Substitutions in a nanobody modelled against a Sphingopyxis WYL domain-containing protein

An arginine on the target's first helix, directly after an aspartate, marked one side of the binding site. A proline-rich loop and the hydrophobic C-terminal tail made up the rest. The target was a WYL domain-containing protein from Sphingopyxis, possibly a single domain of it, and the binder was a 125-residue nanobody. All structures and changes in binding were computed, and none was measured.

Target sequence: MNIIELAVEALDRAIPLCILYEGKPKTIEVHAVGLSVKDNAPVIRGFQIDGEASRPLPCWALLRVDKIEEAGFGTPTSDAPRPGYVQGDKQMSKIIREIVL

Starting nanobody sequence: QVQLVESGGGSVQAGGSLRLSCAASGNVSSLRVMGWFRQGPGKEREGVASILISSGSTYYTDSVKGRFTISQDNAKNTIYLQMNSLKPEDTAMYFCAGLAVEPDSSGIPYRKTYWGRGTQVTVSS

A model of the two together, with the target as the first chain:
């Protein structure tokens, strides 16, 4: 599976996604997968519950797929959708998969 | 398995109010989101309002904001839709929906949507 396919599966299966992002380990609950409005590159809307972040955990992040070096499934279960989730993410030019409310 | 049973539909004049209820039974601990969809004559089913069970956070489609309120009574595993200032365009079959996370045959979780049978709301001019 490529990273986009893993993220979609993690969303659908309610499993956290464990990633190495710019050399930093992160555990995220995937809420949407799509293309960035900035450059149409693949992005993931995740709720980060563990690992390294520049902000206090837990926190929302929009993560670029091209910066993910490794990805794998974490330990079930993802508690997505989390409070603050916005269906129809305005930072995505196209939504590949999202949690439907 | 989850069962959803709607009630509270009926006929009302424009400007009136109705309150819908949806009671959940069965494996209710698997539910993460409950909400309302509607389908008008000759139209596709559309989302109306939803509530995240654990937090109580709510979401509304734009056409109902300020007029409809979704709420929950977790002791009764029931959600409500208070519909005020009703318009003829609100006429539809209203369906309760529940988004669950359940294990598959191998014990791996997956998301599943459950639907009620619907309750008719008719708003006359």

Residues were numbered sequentially along each chain, without an antibody numbering scheme. In the starting model, the binder's CDR3 lay against the target's helix around Asp12 and Arg13, while CDR1 and CDR2 met the loop around Pro81. Each design was made from, and compared with, the best one so far, called the reference.

For the S57D variant, the predicted strength of binding shrank sharply. Ser57 in CDR2 had only grazed the target's Pro83, and with aspartate there the complex could not be modelled reliably. A carboxylate may have been costly to accommodate beside a nonpolar proline ring.

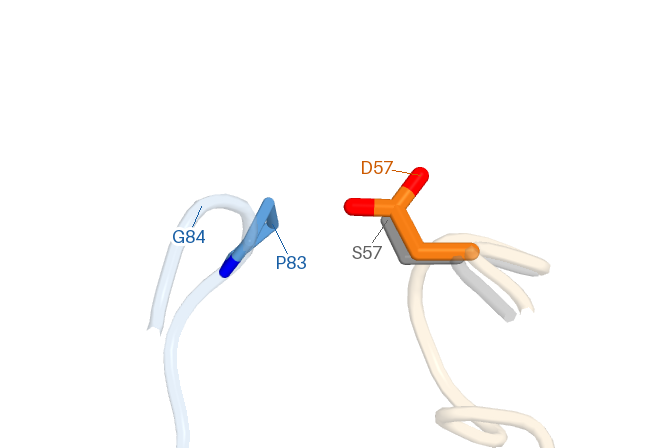
S57D beside target Pro83 and Gly84, with the old side chain in gray, the new one in orange and target residues in blue. Dashes in these pictures mark polar contacts in a single prediction; a bond that most other predictions lack is treated as absent in the text.

The predicted effect of I108S+Y110F was strongly unfavorable. Both CDR3 residues had rested against the target's Arg13, and the variant had no dependable placement. Serine removed hydrophobic bulk and phenylalanine removed a hydroxyl near a charged patch, but their effects could not be separated.

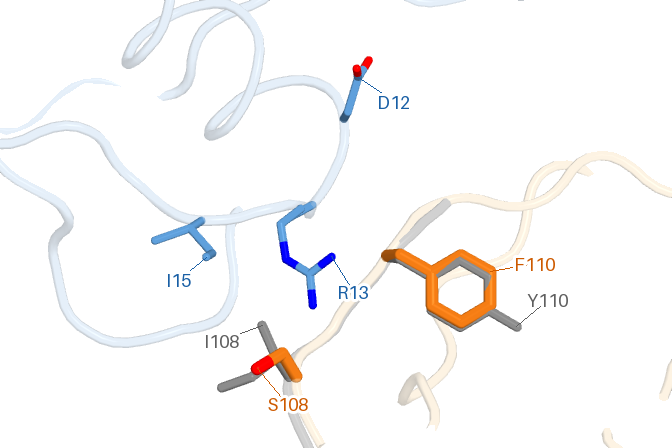
I108S+Y110F near target Asp12, Arg13 and Ile15.

Carrying Y59L, the binder was predicted to be greatly impaired relative to the reference. Tyr59 in CDR2 had hydrogen-bonded to the backbone of the target's Tyr85 and leaned on its Leu101. No trustworthy complex emerged with leucine, which perhaps lacked the reach and polar tip suited to this position.

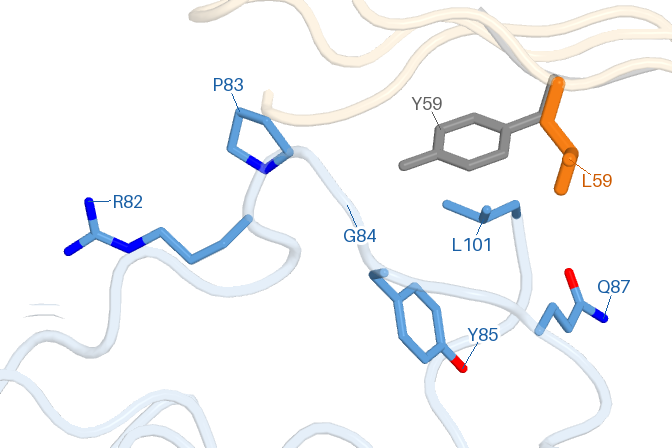
Y59L laid onto the earlier design's pose, near target Arg82 to Tyr85, Gln87 and Leu101.

The M34L+L99Q variant, modelled with the target, appeared to be a stronger binder and became the reference. Position 34 in CDR1 made no lasting contact with either side chain. In CDR3, Leu99 had only brushed the target's Ile99 and Val100, whereas Gln99 hydrogen-bonded to the Val100 backbone. The binder's Arg32 also gained a hydrogen bond to the backbone of target Ala80, and its Arg111 gained packing against target Leu11 and Ala80, while its Pro109 left target Pro76. An amide meeting exposed backbone was a plausible benefit, although neither substitution was tested alone.

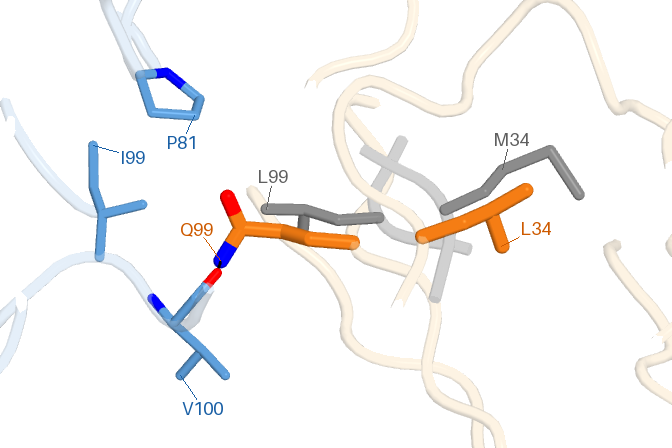
M34L+L99Q with target Pro81, Ile99 and Val100.

With L52Q, the computed strength of binding fell. Leu52 in CDR2 had lain across the target's Pro81, Arg82 and Pro83. Glutamine hydrogen-bonded to the Arg82 backbone but packed only against Pro81. The binder's Ser57 also lost touch with Pro83, while its Pro109 returned to target Pro76. The new hydrogen bond apparently did not compensate for placing a polar group on a largely nonpolar surface.

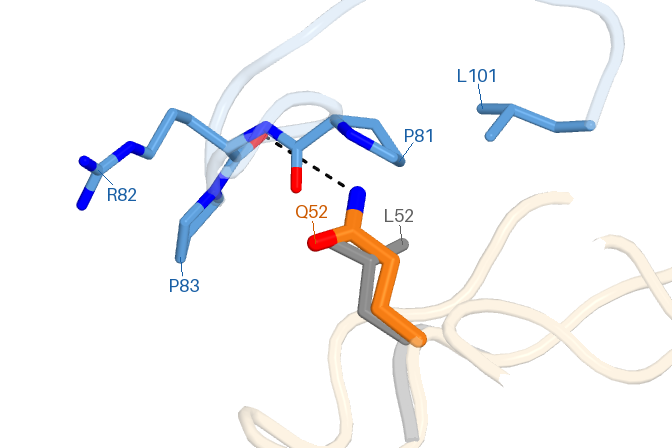
L52Q against target Pro81, Arg82, Pro83 and Leu101.

R111K had a severely unfavorable predicted effect. Arg111 in CDR3 had hydrogen-bonded to the backbones of the target's Leu11 and Ala80 and nestled against those residues, Asp12, Ala14 and Ile99. Its own backbone had also bonded to that of Asp12. Lysine kept the charge, yet the binder's position became uncertain, suggesting that the broad guanidinium group was needed to bridge helix and loop.

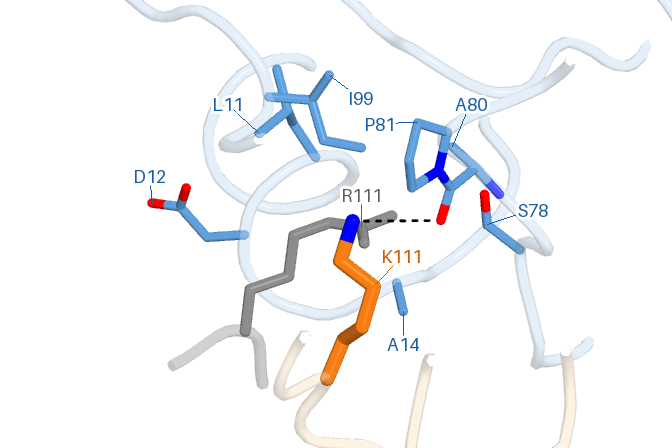
R111K among target Leu11, Asp12, Ala14, Ala80, Pro81 and Ile99.

Carrying Y110R, the binder was improved in predicted binding, and this design became the reference. Tyr110 had simply rested on the target's Arg13. Arginine kept that packing and added a salt bridge to target Asp12. This pairing seemingly outweighed both the nearby like charge of Arg13 and the loss of packing between the binder's Arg111 and target Ala80.

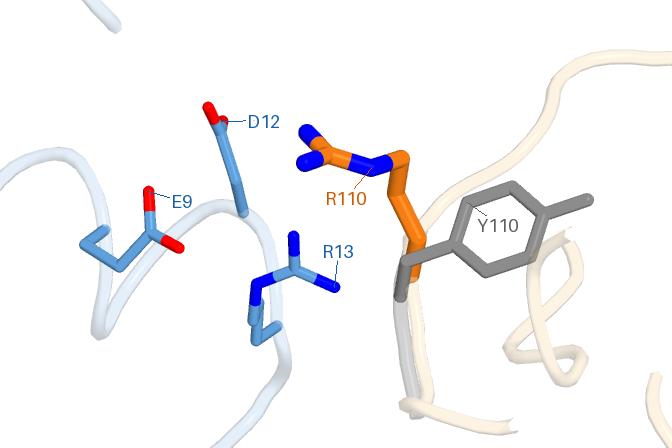
Y110R beside target Glu9, Asp12 and Arg13.

The L52M+Y59R variant bound about as well as the reference in the model and was not carried forward. Met52 kept contact with the target's Pro81 but gave up Arg82 and Pro83. Tyr59 had packed against target Leu101, whereas Arg59 lay against Tyr85. The substitutions may each have been neutral or may have offset one another. In this combination, at least, a long, polar-tipped residue could replace the tyrosine.

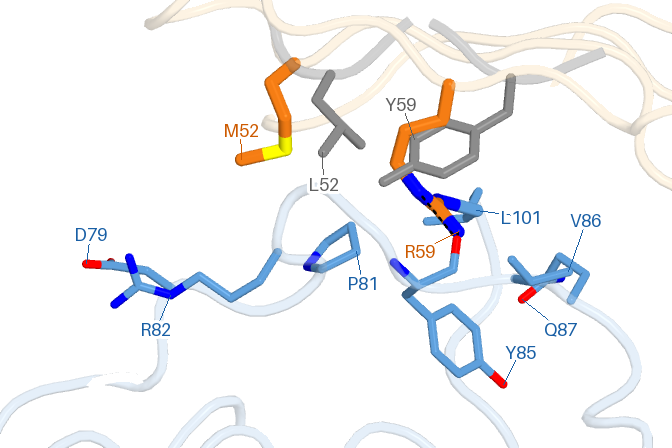
L52M+Y59R near target Pro81, Arg82, Tyr85, Gln87 and Leu101.

For T113K, the predicted strength of binding grew, and the substitution was retained. Thr113 in CDR3 had made no consistent contact, and lysine only skimmed the target's Val100 and Leu101. Attraction to the carboxylate ending the target chain was conceivable, but such light contact did not establish a cause.

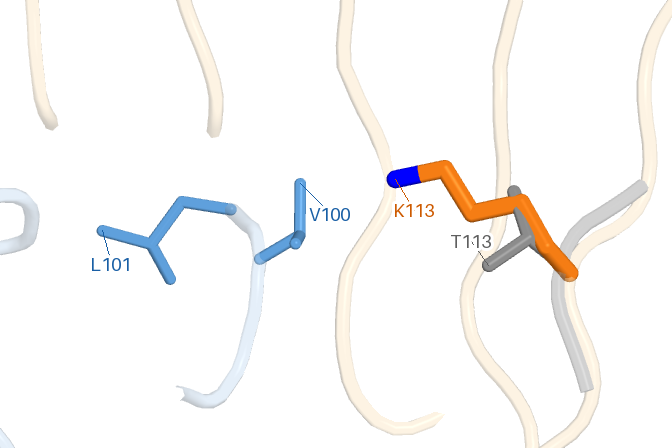
T113K near target Val100 and Leu101.

The computed effect of E102D was favorable, and it too entered the reference. Neither acid at this CDR3 position held a steady contact with the target. Elsewhere, packing of the binder's Arg110 on target Arg13, and of Arg111 on target Ala14, was regained. The shorter side chain may have helped the loop settle, although the contacts offered no direct explanation.

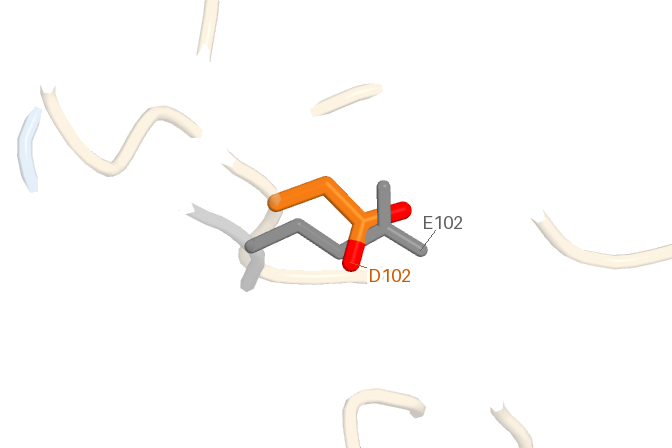
E102D, with no target residue close enough to be drawn.

Carrying S57M, the binder was impaired in predicted binding, and the reference stood. Methionine, like serine, made only glancing contact with the target's Pro83, so the contacts left the decline unexplained. Together with S57D, the result suggested that this CDR2 position preferred a small residue.

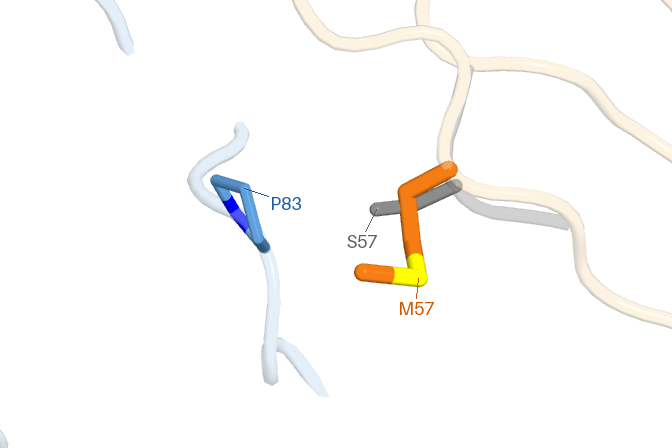
S57M beside target Pro83.

The V101F+K113Y variant appeared in the model to be a much weaker binder. The binder's Phe101 packed against target Ala14, as valine had. Tyr113 went beyond the light touch of lysine, packing against target Val100 and hydrogen-bonding to its backbone. However, the binder's Arg32 lost its hydrogen bonds to the backbones of target Ser78 and Ala80, and Arg111 lost its packing on target Leu11. The added bulk may have displaced these arginines, but the loss could not be assigned to either substitution.

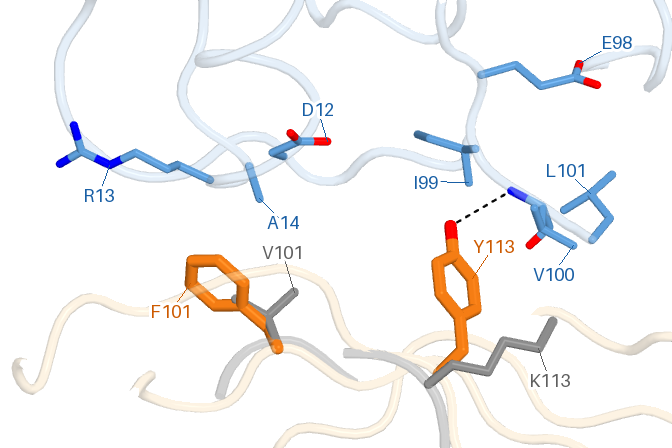
V101F+K113Y near target Asp12 to Ala14 and Glu98 to Leu101.

With S50G+L52F, the expected strength of binding diminished. In CDR2, glycine gave up the contact of Ser50 with the target's Leu101, while Phe52 reached Leu101 and still covered Pro81 to Pro83. The binder's Arg111 gained packing on target Ala80 and its Lys113 bonded to the Leu101 backbone, but Tyr59 lost its hydrogen bond to target Tyr85. A more flexible glycine or a bulkier ring could have unsettled CDR2, and the added contacts evidently did not make up the cost.

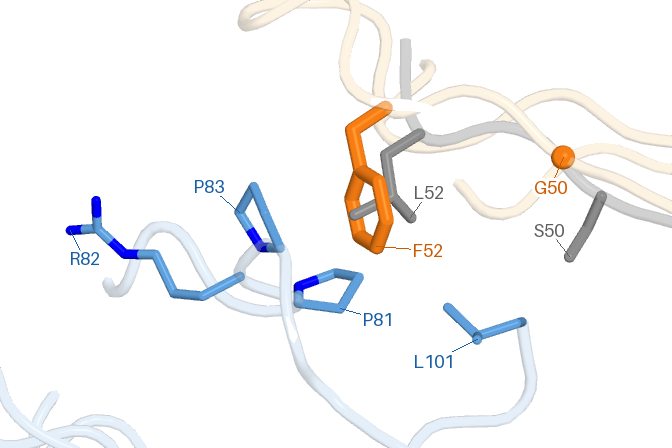
S50G+L52F against target Pro81, Arg82, Pro83 and Leu101.

The predicted effect of V101Y was strongly unfavorable. The binder's Val101 had sat against target Ala14, and tyrosine left no convincing bound arrangement. Both designs with an aromatic residue here fared poorly, consistent with a space too tight for a ring.

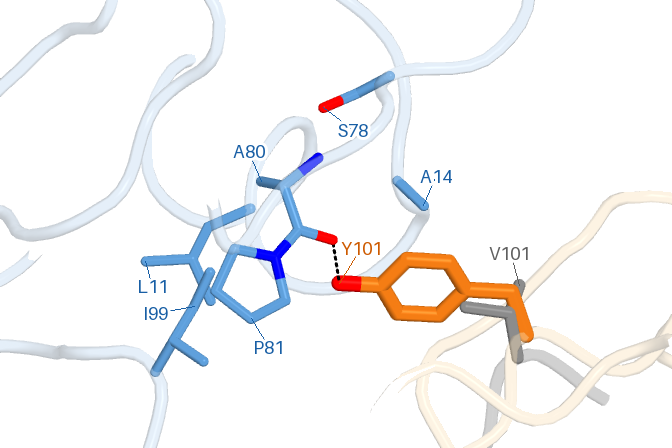
V101Y near target Leu11, Ala14, Ser78, Ala80, Pro81 and Ile99.

Carrying R111E, the binder was severely impaired in predicted binding and could not be placed with confidence. Glutamate could not donate the hydrogen bonds that arginine had made to the backbones of target Leu11 and Ala80. Its negative charge was probably also unwelcome near those carbonyls and Asp12.

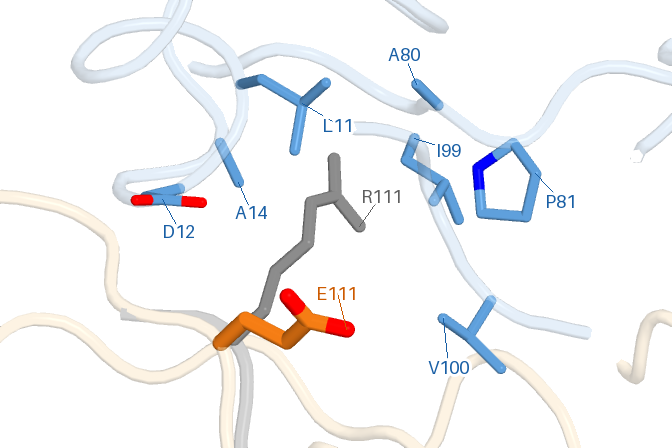
R111E laid onto the earlier design's pose, among target Leu11, Asp12, Ala14, Ala80, Pro81 and Ile99.

The R111Y variant likewise appeared to be a far weaker binder, with no reliable model of the complex. Tyrosine offered a flat surface for the packing that arginine had made against target Leu11, Ala14 and Ile99, but its uncharged hydroxyl presumably could not link the Leu11 and Ala80 backbones.

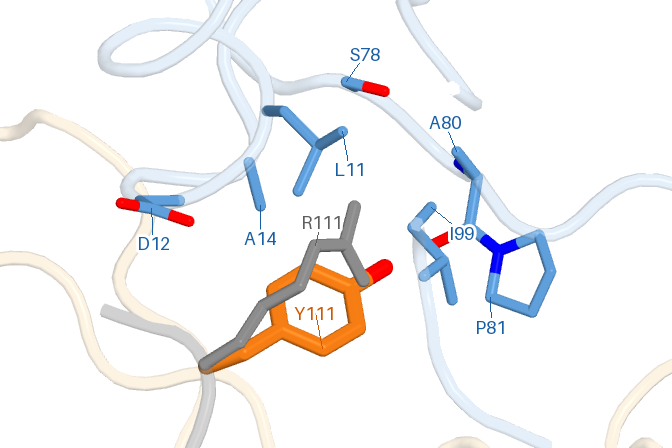
R111Y laid onto the earlier design's pose, among target Leu11, Asp12, Ala14, Ala80, Pro81 and Ile99.

The best design overall carried M34L+L99Q+E102D+Y110R+T113K. It was predicted to bind far better than the starting nanobody, and its interface was modelled with confidence. In this model, the salt bridge from the binder's Arg110 went to target Glu9 instead of Asp12.

Final nanobody sequence: QVQLVESGGGSVQAGGSLRLSCAASGNVSSLRVLGWFRQGPGKEREGVASILISSGSTYYTDSVKGRFTISQDNAKNTIYLQMNSLKPEDTAMYFCAGQAVDPDSSGIPRRKKYWGRGTQVTVSS

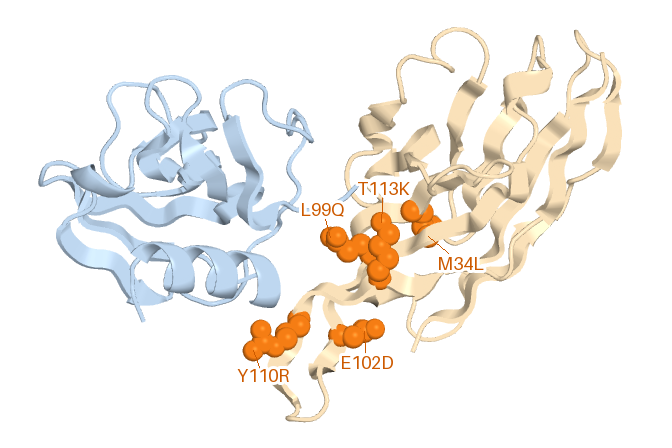
The whole final complex, with the target in pale blue, the binder in pale orange and the side chains that differ from the start as orange spheres.

Overall, the predictions favored arginine at binder position 111, bridging the backbones of target Leu11 and Ala80, and arginine at 110, facing the helix's acidic residues. They favored compact hydrophobic contacts, with the binder's Val101 on target Ala14 and its Leu52 on the proline-rich loop. Exposed target backbone was met by hydrogen-bond donors, namely the binder's Arg32 at Ser78 and Ala80, Tyr59 at Tyr85, and Gln99 at Val100, the last introduced only together with Leu34. The binder's Val33, Ser50 and Ile108 completed the packing, and its Asp102 and Lys113 were preferred for less certain reasons. The changes to avoid, according to the predictions, were replacing the binder's Arg111, even with lysine, enlarging its Ser57, and introducing an aromatic ring at position 101, glutamine at 52 or leucine at 59.